Interviewer: What is the target, and where does the binder sit on it?

Designer: It is an MmcQ/YjbR family DNA-binding protein from Mycetocola. The binder, an antibody Fv, covers a mostly helical surface rich in charged residues. Every effect on binding described here comes from computation, as do the structures, and none is measured.

Interviewer: The target sequence is: MSTLDHAQYAHWDAVACALPGADATYPFGPDARVFRVLGKMFGMISEARSPLWLTLKVDPVRGDLLCRDFPAITPGYHMNKRHWITVVLDESVPPDLIEDLIVEAHERAAAGLTRADRIRLAALAGED

The starting design is: VH: EVTLKESGPALVKPTQTLTLTCTFSGFPLSTGGVQVGWIRQPPGKALEWLANIRPLASTWYNPSLKNRLTISKDTSKNQVVLTMTNMDPVDTATYYCARVYLLTFDVWGQGTMVTVSS VL: DIQMTQSPSSLSASVGDRVTITCLASEDIDDDLAWYQQKPGKAPKLLIYAADVLESGVPSRFSGSGSGTDYTLTISSLQPEDFATYYCQQDYSYPWTFGGGTKVEIK

Numbering runs sequentially along each chain, without an antibody scheme. H: and L: mark the binder's heavy and light chains, and target residues have no prefix. Each round is compared with the parent sequence, the best design so far. What does H:tryptophan 60 to phenylalanine, in CDR-H2, do?

Designer: It is predicted to improve binding greatly, and it enters the parent sequence. Both rings rest against target Arg62. Elsewhere, H:Arg54 gains packing against Asp100, and L:Asp28 and L:Tyr92 gain contacts with Lys81, so the smaller ring may let both chains settle better.

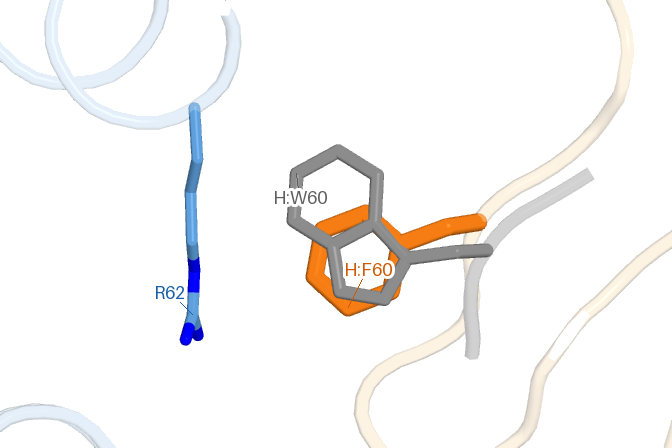
H:tryptophan 60 to phenylalanine beside Arg62, with the old side chain gray, the new one orange and the target blue. Dashes in these pictures mark polar contacts in a single prediction; the text counts only contacts that most of the models share.

Interviewer: What about H:tyrosine 101 to aspartate in CDR-H3, with L:aspartate 30 to serine in CDR-L1?

Designer: The pair is predicted to impair binding severely and is dropped. In the parent sequence, H:Tyr101 lies against Arg118 and makes a backbone hydrogen bond to it, while L:Asp30 touches Lys81 and forms a salt bridge with Arg82. Losing either the ring or the charge could matter, but the variant has no reliable modelled position to inspect.

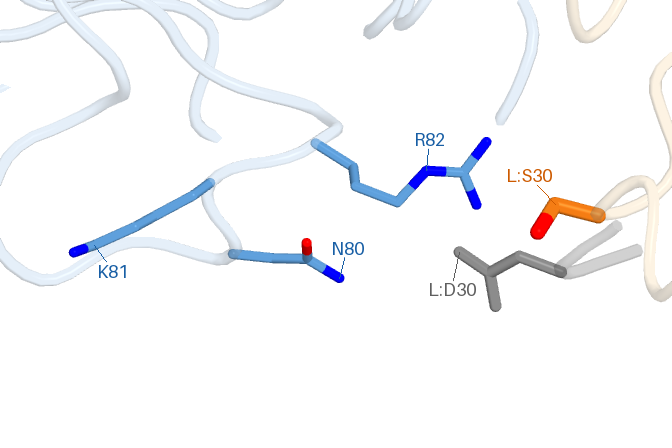
L:aspartate 30 to serine, with target Asn80, Lys81 and Arg82.

Interviewer: And L:valine 53 to glutamate in CDR-L2, with L:serine 93 to arginine in CDR-L3?

Designer: Predicted binding is essentially unchanged, so the parent sequence stays. Where valine rests on Arg115, glutamate touches Thr114 and hydrogen-bonds to the Arg115 backbone. L:Arg93 meets Pro60 as serine does. Neither new charge finds a salt bridge, and gains and losses elsewhere may cancel.

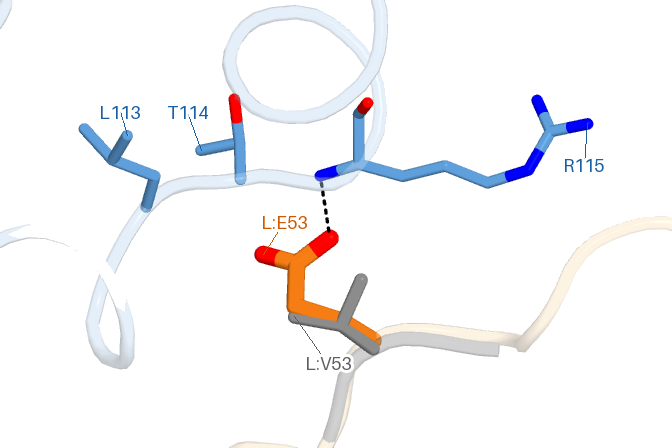
L:valine 53 to glutamate, with target Leu113, Thr114 and Arg115.

Interviewer: How does H:leucine 103 to aspartate, in CDR-H3, fare?

Designer: It is predicted to impair binding greatly and is not kept. Leucine nestles against Arg108 and Ala111, whereas the variant cannot be placed with confidence. An acid near arginine may look attractive, but this spot probably suits a nonpolar group, and burying a carboxylate costs it its water.

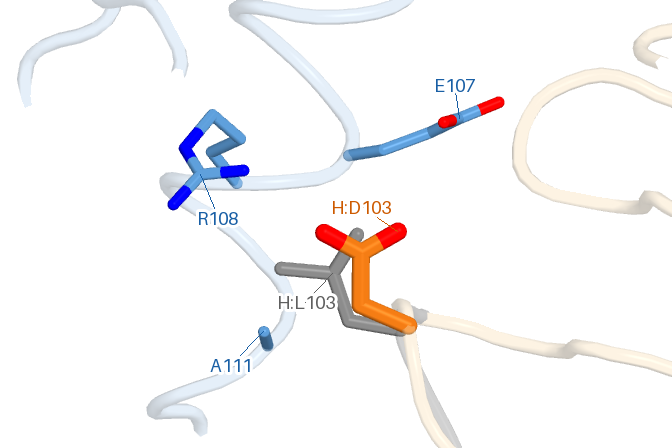
H:leucine 103 to aspartate, laid onto the parent sequence's pose, with target Glu107, Arg108 and Ala111.

Interviewer: In the same loop, what about H:tyrosine 101 to phenylalanine?

Designer: This change is predicted to impair binding sharply, so tyrosine stays. Only a hydroxyl goes, yet no dependable bound arrangement emerges. Phenylalanine could in principle keep both the packing and the backbone bond with Arg118, so the contacts don't explain the result.

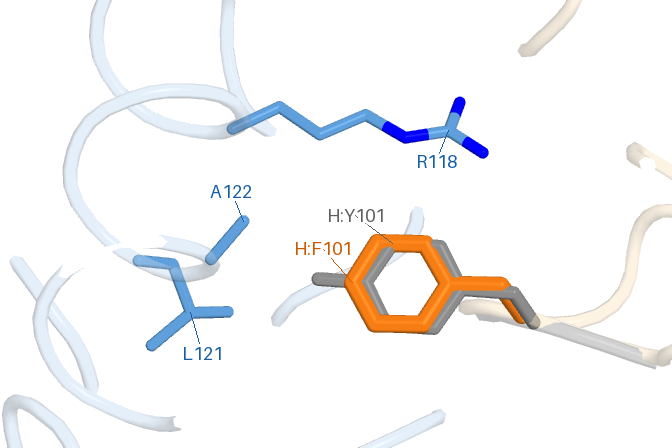
H:tyrosine 101 to phenylalanine, with target Arg118, Leu121 and Ala122.

Interviewer: What happens with H:leucine 56 to glycine, in CDR-H2?

Designer: Glycine is predicted to impair binding greatly and is set aside. Leucine lies along Glu99 and Asp100, while the variant's placement is uncertain. Glycine both removes the side chain and frees the backbone, which may unsettle the loop.

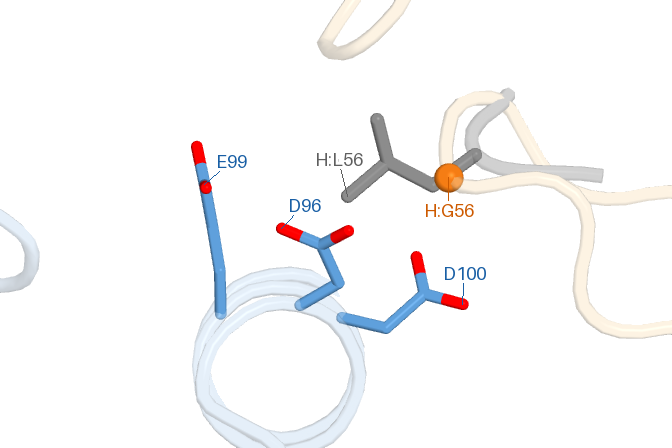
H:leucine 56 to glycine, with target Asp96, Glu99 and Asp100.

Interviewer: This round pairs L:alanine 50 to arginine in CDR-L2 with L:aspartate 91 to arginine in CDR-L3. The result?

Designer: Together they are predicted to impair binding, and neither carries forward. L:Ala50 only grazes Ala111 and Gly112, as L:Asp91 does Arg108. L:Arg50 then presses on Gly112, and L:Arg91 hydrogen-bonds to the Ala111 backbone. Other contacts form too, but L:Asp28 loses its salt bridge with Lys81 and H:Arg54 its packing on Asp100. The added bulk may shift the binder.

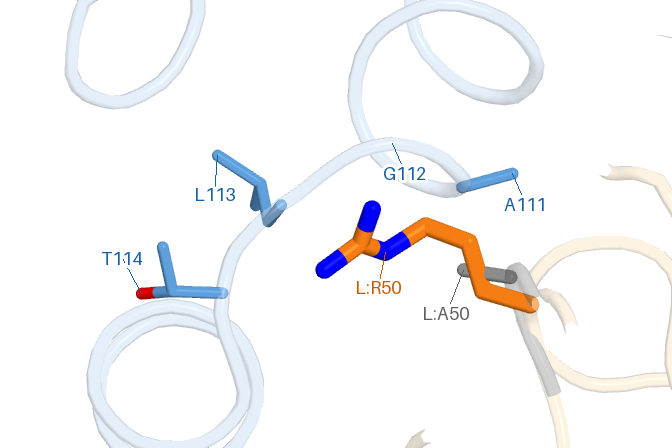
L:alanine 50 to arginine, with target Ala111, Gly112, Leu113 and Thr114.

Interviewer: What if H:leucine 103 to aspartate comes with L:aspartate 32 to tyrosine, in CDR-L1?

Designer: That combination is predicted to impair binding severely, leaving the parent sequence in place. It removes the leucine against Arg108 and Ala111 and the acid paired with Arg82, and gives no trustworthy complex. H:Asp103 already carries a large penalty alone, so this says little about the tyrosine.

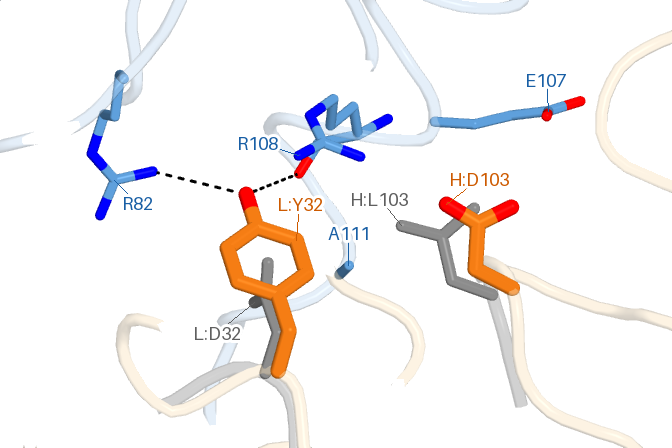
L:aspartate 32 to tyrosine and H:leucine 103 to aspartate, with target Arg82, Glu107, Arg108 and Ala111.

Interviewer: And H:arginine 54 to proline, in CDR-H2?

Designer: Proline is predicted to impair binding greatly, so arginine remains. It forms salt bridges with Asp100 and Glu107 and leans on Glu104, matching this acidic stretch despite the positive Arg62 nearby. Proline removes the charge and constrains the backbone, and either could explain why the variant finds no convincing position.

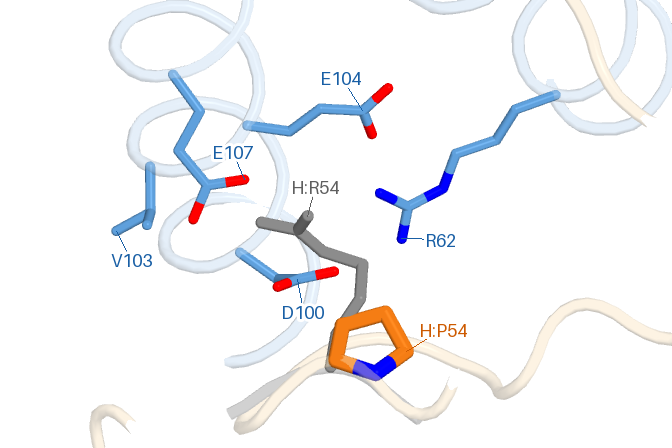
H:arginine 54 to proline, laid onto the parent sequence's pose, with target Arg62, Asp100, Glu104 and Glu107.

Interviewer: Along that loop, what does H:alanine 57 to isoleucine do?

Designer: It is predicted to improve binding and joins the parent sequence. Alanine has no consistent contact, whereas isoleucine reaches Asp96 and Leu97, and its backbone and that of H:Ser58 hydrogen-bond to Asp100. H:Arg54 loses its Asp100 salt bridge but also its closeness to Arg62. The larger nonpolar side chain plausibly seats the loop against the helix.

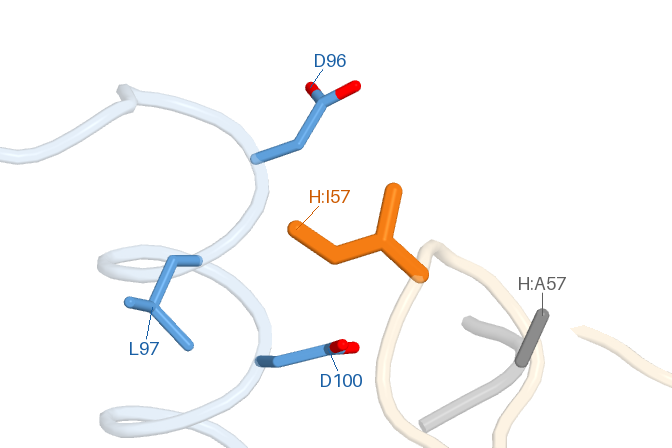
H:alanine 57 to isoleucine, with target Asp96, Leu97 and Asp100.

Interviewer: How about L:valine 53 to asparagine with L:aspartate 91 to tyrosine?

Designer: The two are predicted to improve binding, and both carry forward. Asparagine trades valine's packing on Arg115 for a hydrogen bond to its backbone, while tyrosine, like aspartate, only brushes Arg108. Neither can take the credit alone, especially as L:Glu53 makes a similar bond in a pair with no net benefit.

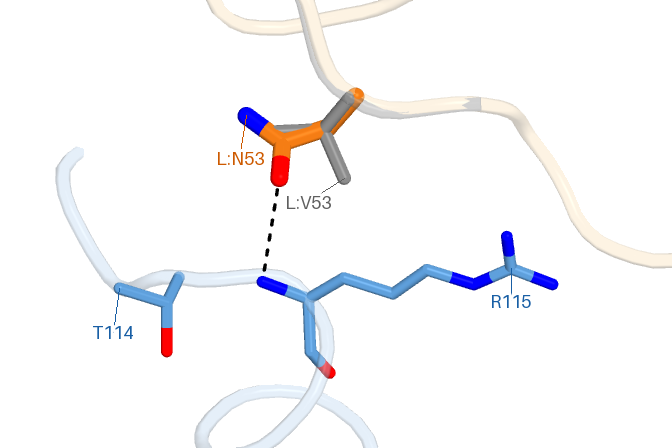
L:valine 53 to asparagine, with target Thr114 and Arg115.

Interviewer: What follows from L:asparagine 53 to threonine?

Designer: Binding is predicted to stay about level, so asparagine is retained. Threonine rests against Arg115 without asparagine's hydrogen bond, and neighbouring L:Leu54 gains a backbone bond to Arg115. There seems to be more than one way to hold that residue.

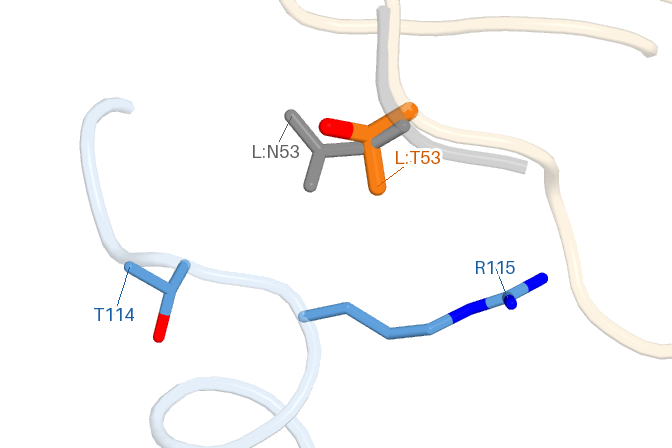
L:asparagine 53 to threonine, with target Thr114 and Arg115.

Interviewer: And H:glutamine 35 to arginine in CDR-H1, with H:leucine 103 to asparagine?

Designer: These changes are predicted to impair binding greatly and are dropped. H:Gln35 hydrogen-bonds to Glu107, and H:Leu103 sits against Glu107, Arg108 and Ala111, but the variant's contacts are unresolved. The result fits a dislike of polar groups at H:103, though crowding by arginine could also be responsible.

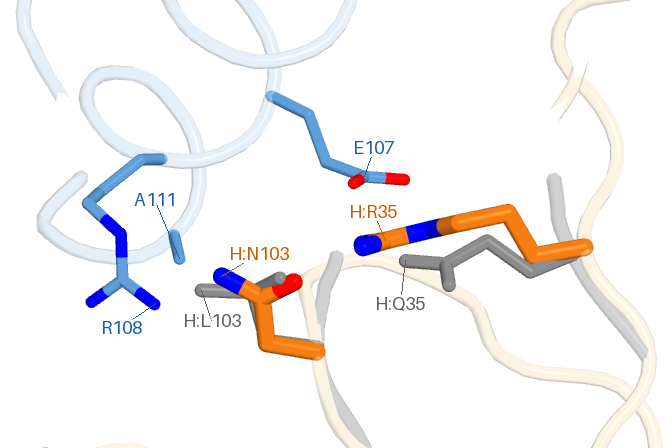
H:leucine 103 to asparagine and H:glutamine 35 to arginine, laid onto the parent sequence's pose, with target Glu107, Arg108 and Ala111.

Interviewer: What about H:valine 34 to threonine in CDR-H1, with H:leucine 56 to serine?

Designer: The prediction is for much the same binding, and the parent sequence stands. Either residue at H:34 scarcely reaches Glu107. Serine gives up leucine's packing on Glu99 and Asp100 and just skims Asp96 and Asp100, so leucine's bulk looks dispensable here. Glycine's penalty may reflect flexibility, or H:Ile57, absent in that round, may now compensate.

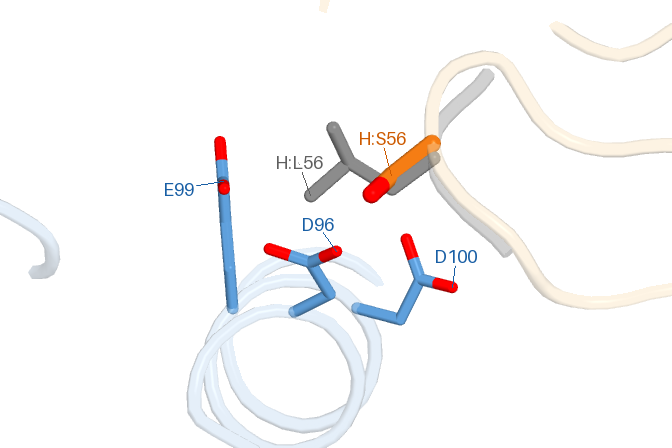
H:leucine 56 to serine, with target Asp96, Glu99 and Asp100.

Interviewer: Which design comes out best overall?

Designer: The one with H:Phe60, H:Ile57, L:Asn53 and L:Tyr91, which together are predicted to improve binding greatly over the start, with a confidently modelled interface. Its sequence is: VH: EVTLKESGPALVKPTQTLTLTCTFSGFPLSTGGVQVGWIRQPPGKALEWLANIRPLISTFYNPSLKNRLTISKDTSKNQVVLTMTNMDPVDTATYYCARVYLLTFDVWGQGTMVTVSS VL: DIQMTQSPSSLSASVGDRVTITCLASEDIDDDLAWYQQKPGKAPKLLIYAADNLESGVPSRFSGSGSGTDYTLTISSLQPEDFATYYCQQYYSYPWTFGGGTKVEIK

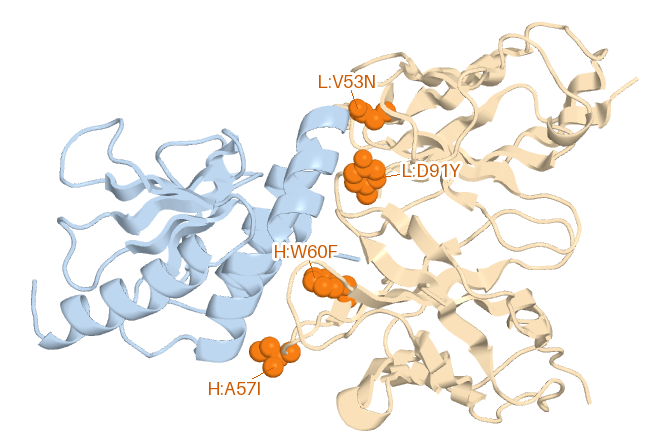
The whole final complex, with the target pale blue, the binder pale orange and side chains that differ from the start as orange spheres.

Interviewer: So what does this target want from a binder?

Designer: Along the acidic helix, the predictions favor arginine at H:54, which bridges Asp100 and Glu107 in the final model, and a sizeable nonpolar residue at H:57 against Asp96 and Leu97. Beside Arg62, they prefer phenylalanine to tryptophan at H:60. In CDR-H3 they favor tyrosine at H:101 and leucine at H:103, which joins H:Leu102 around Ala111.

On the light chain, asparagine or threonine serves at L:53 beside Arg115. L:Tyr92 and L:Tyr94 cover Asp59, Pro60 and His83, though no round varies them. The predictions argue against proline at H:54, glycine at H:56, phenylalanine at H:101, aspartate and possibly other polar residues at H:103, and paired arginines at L:50 and L:91.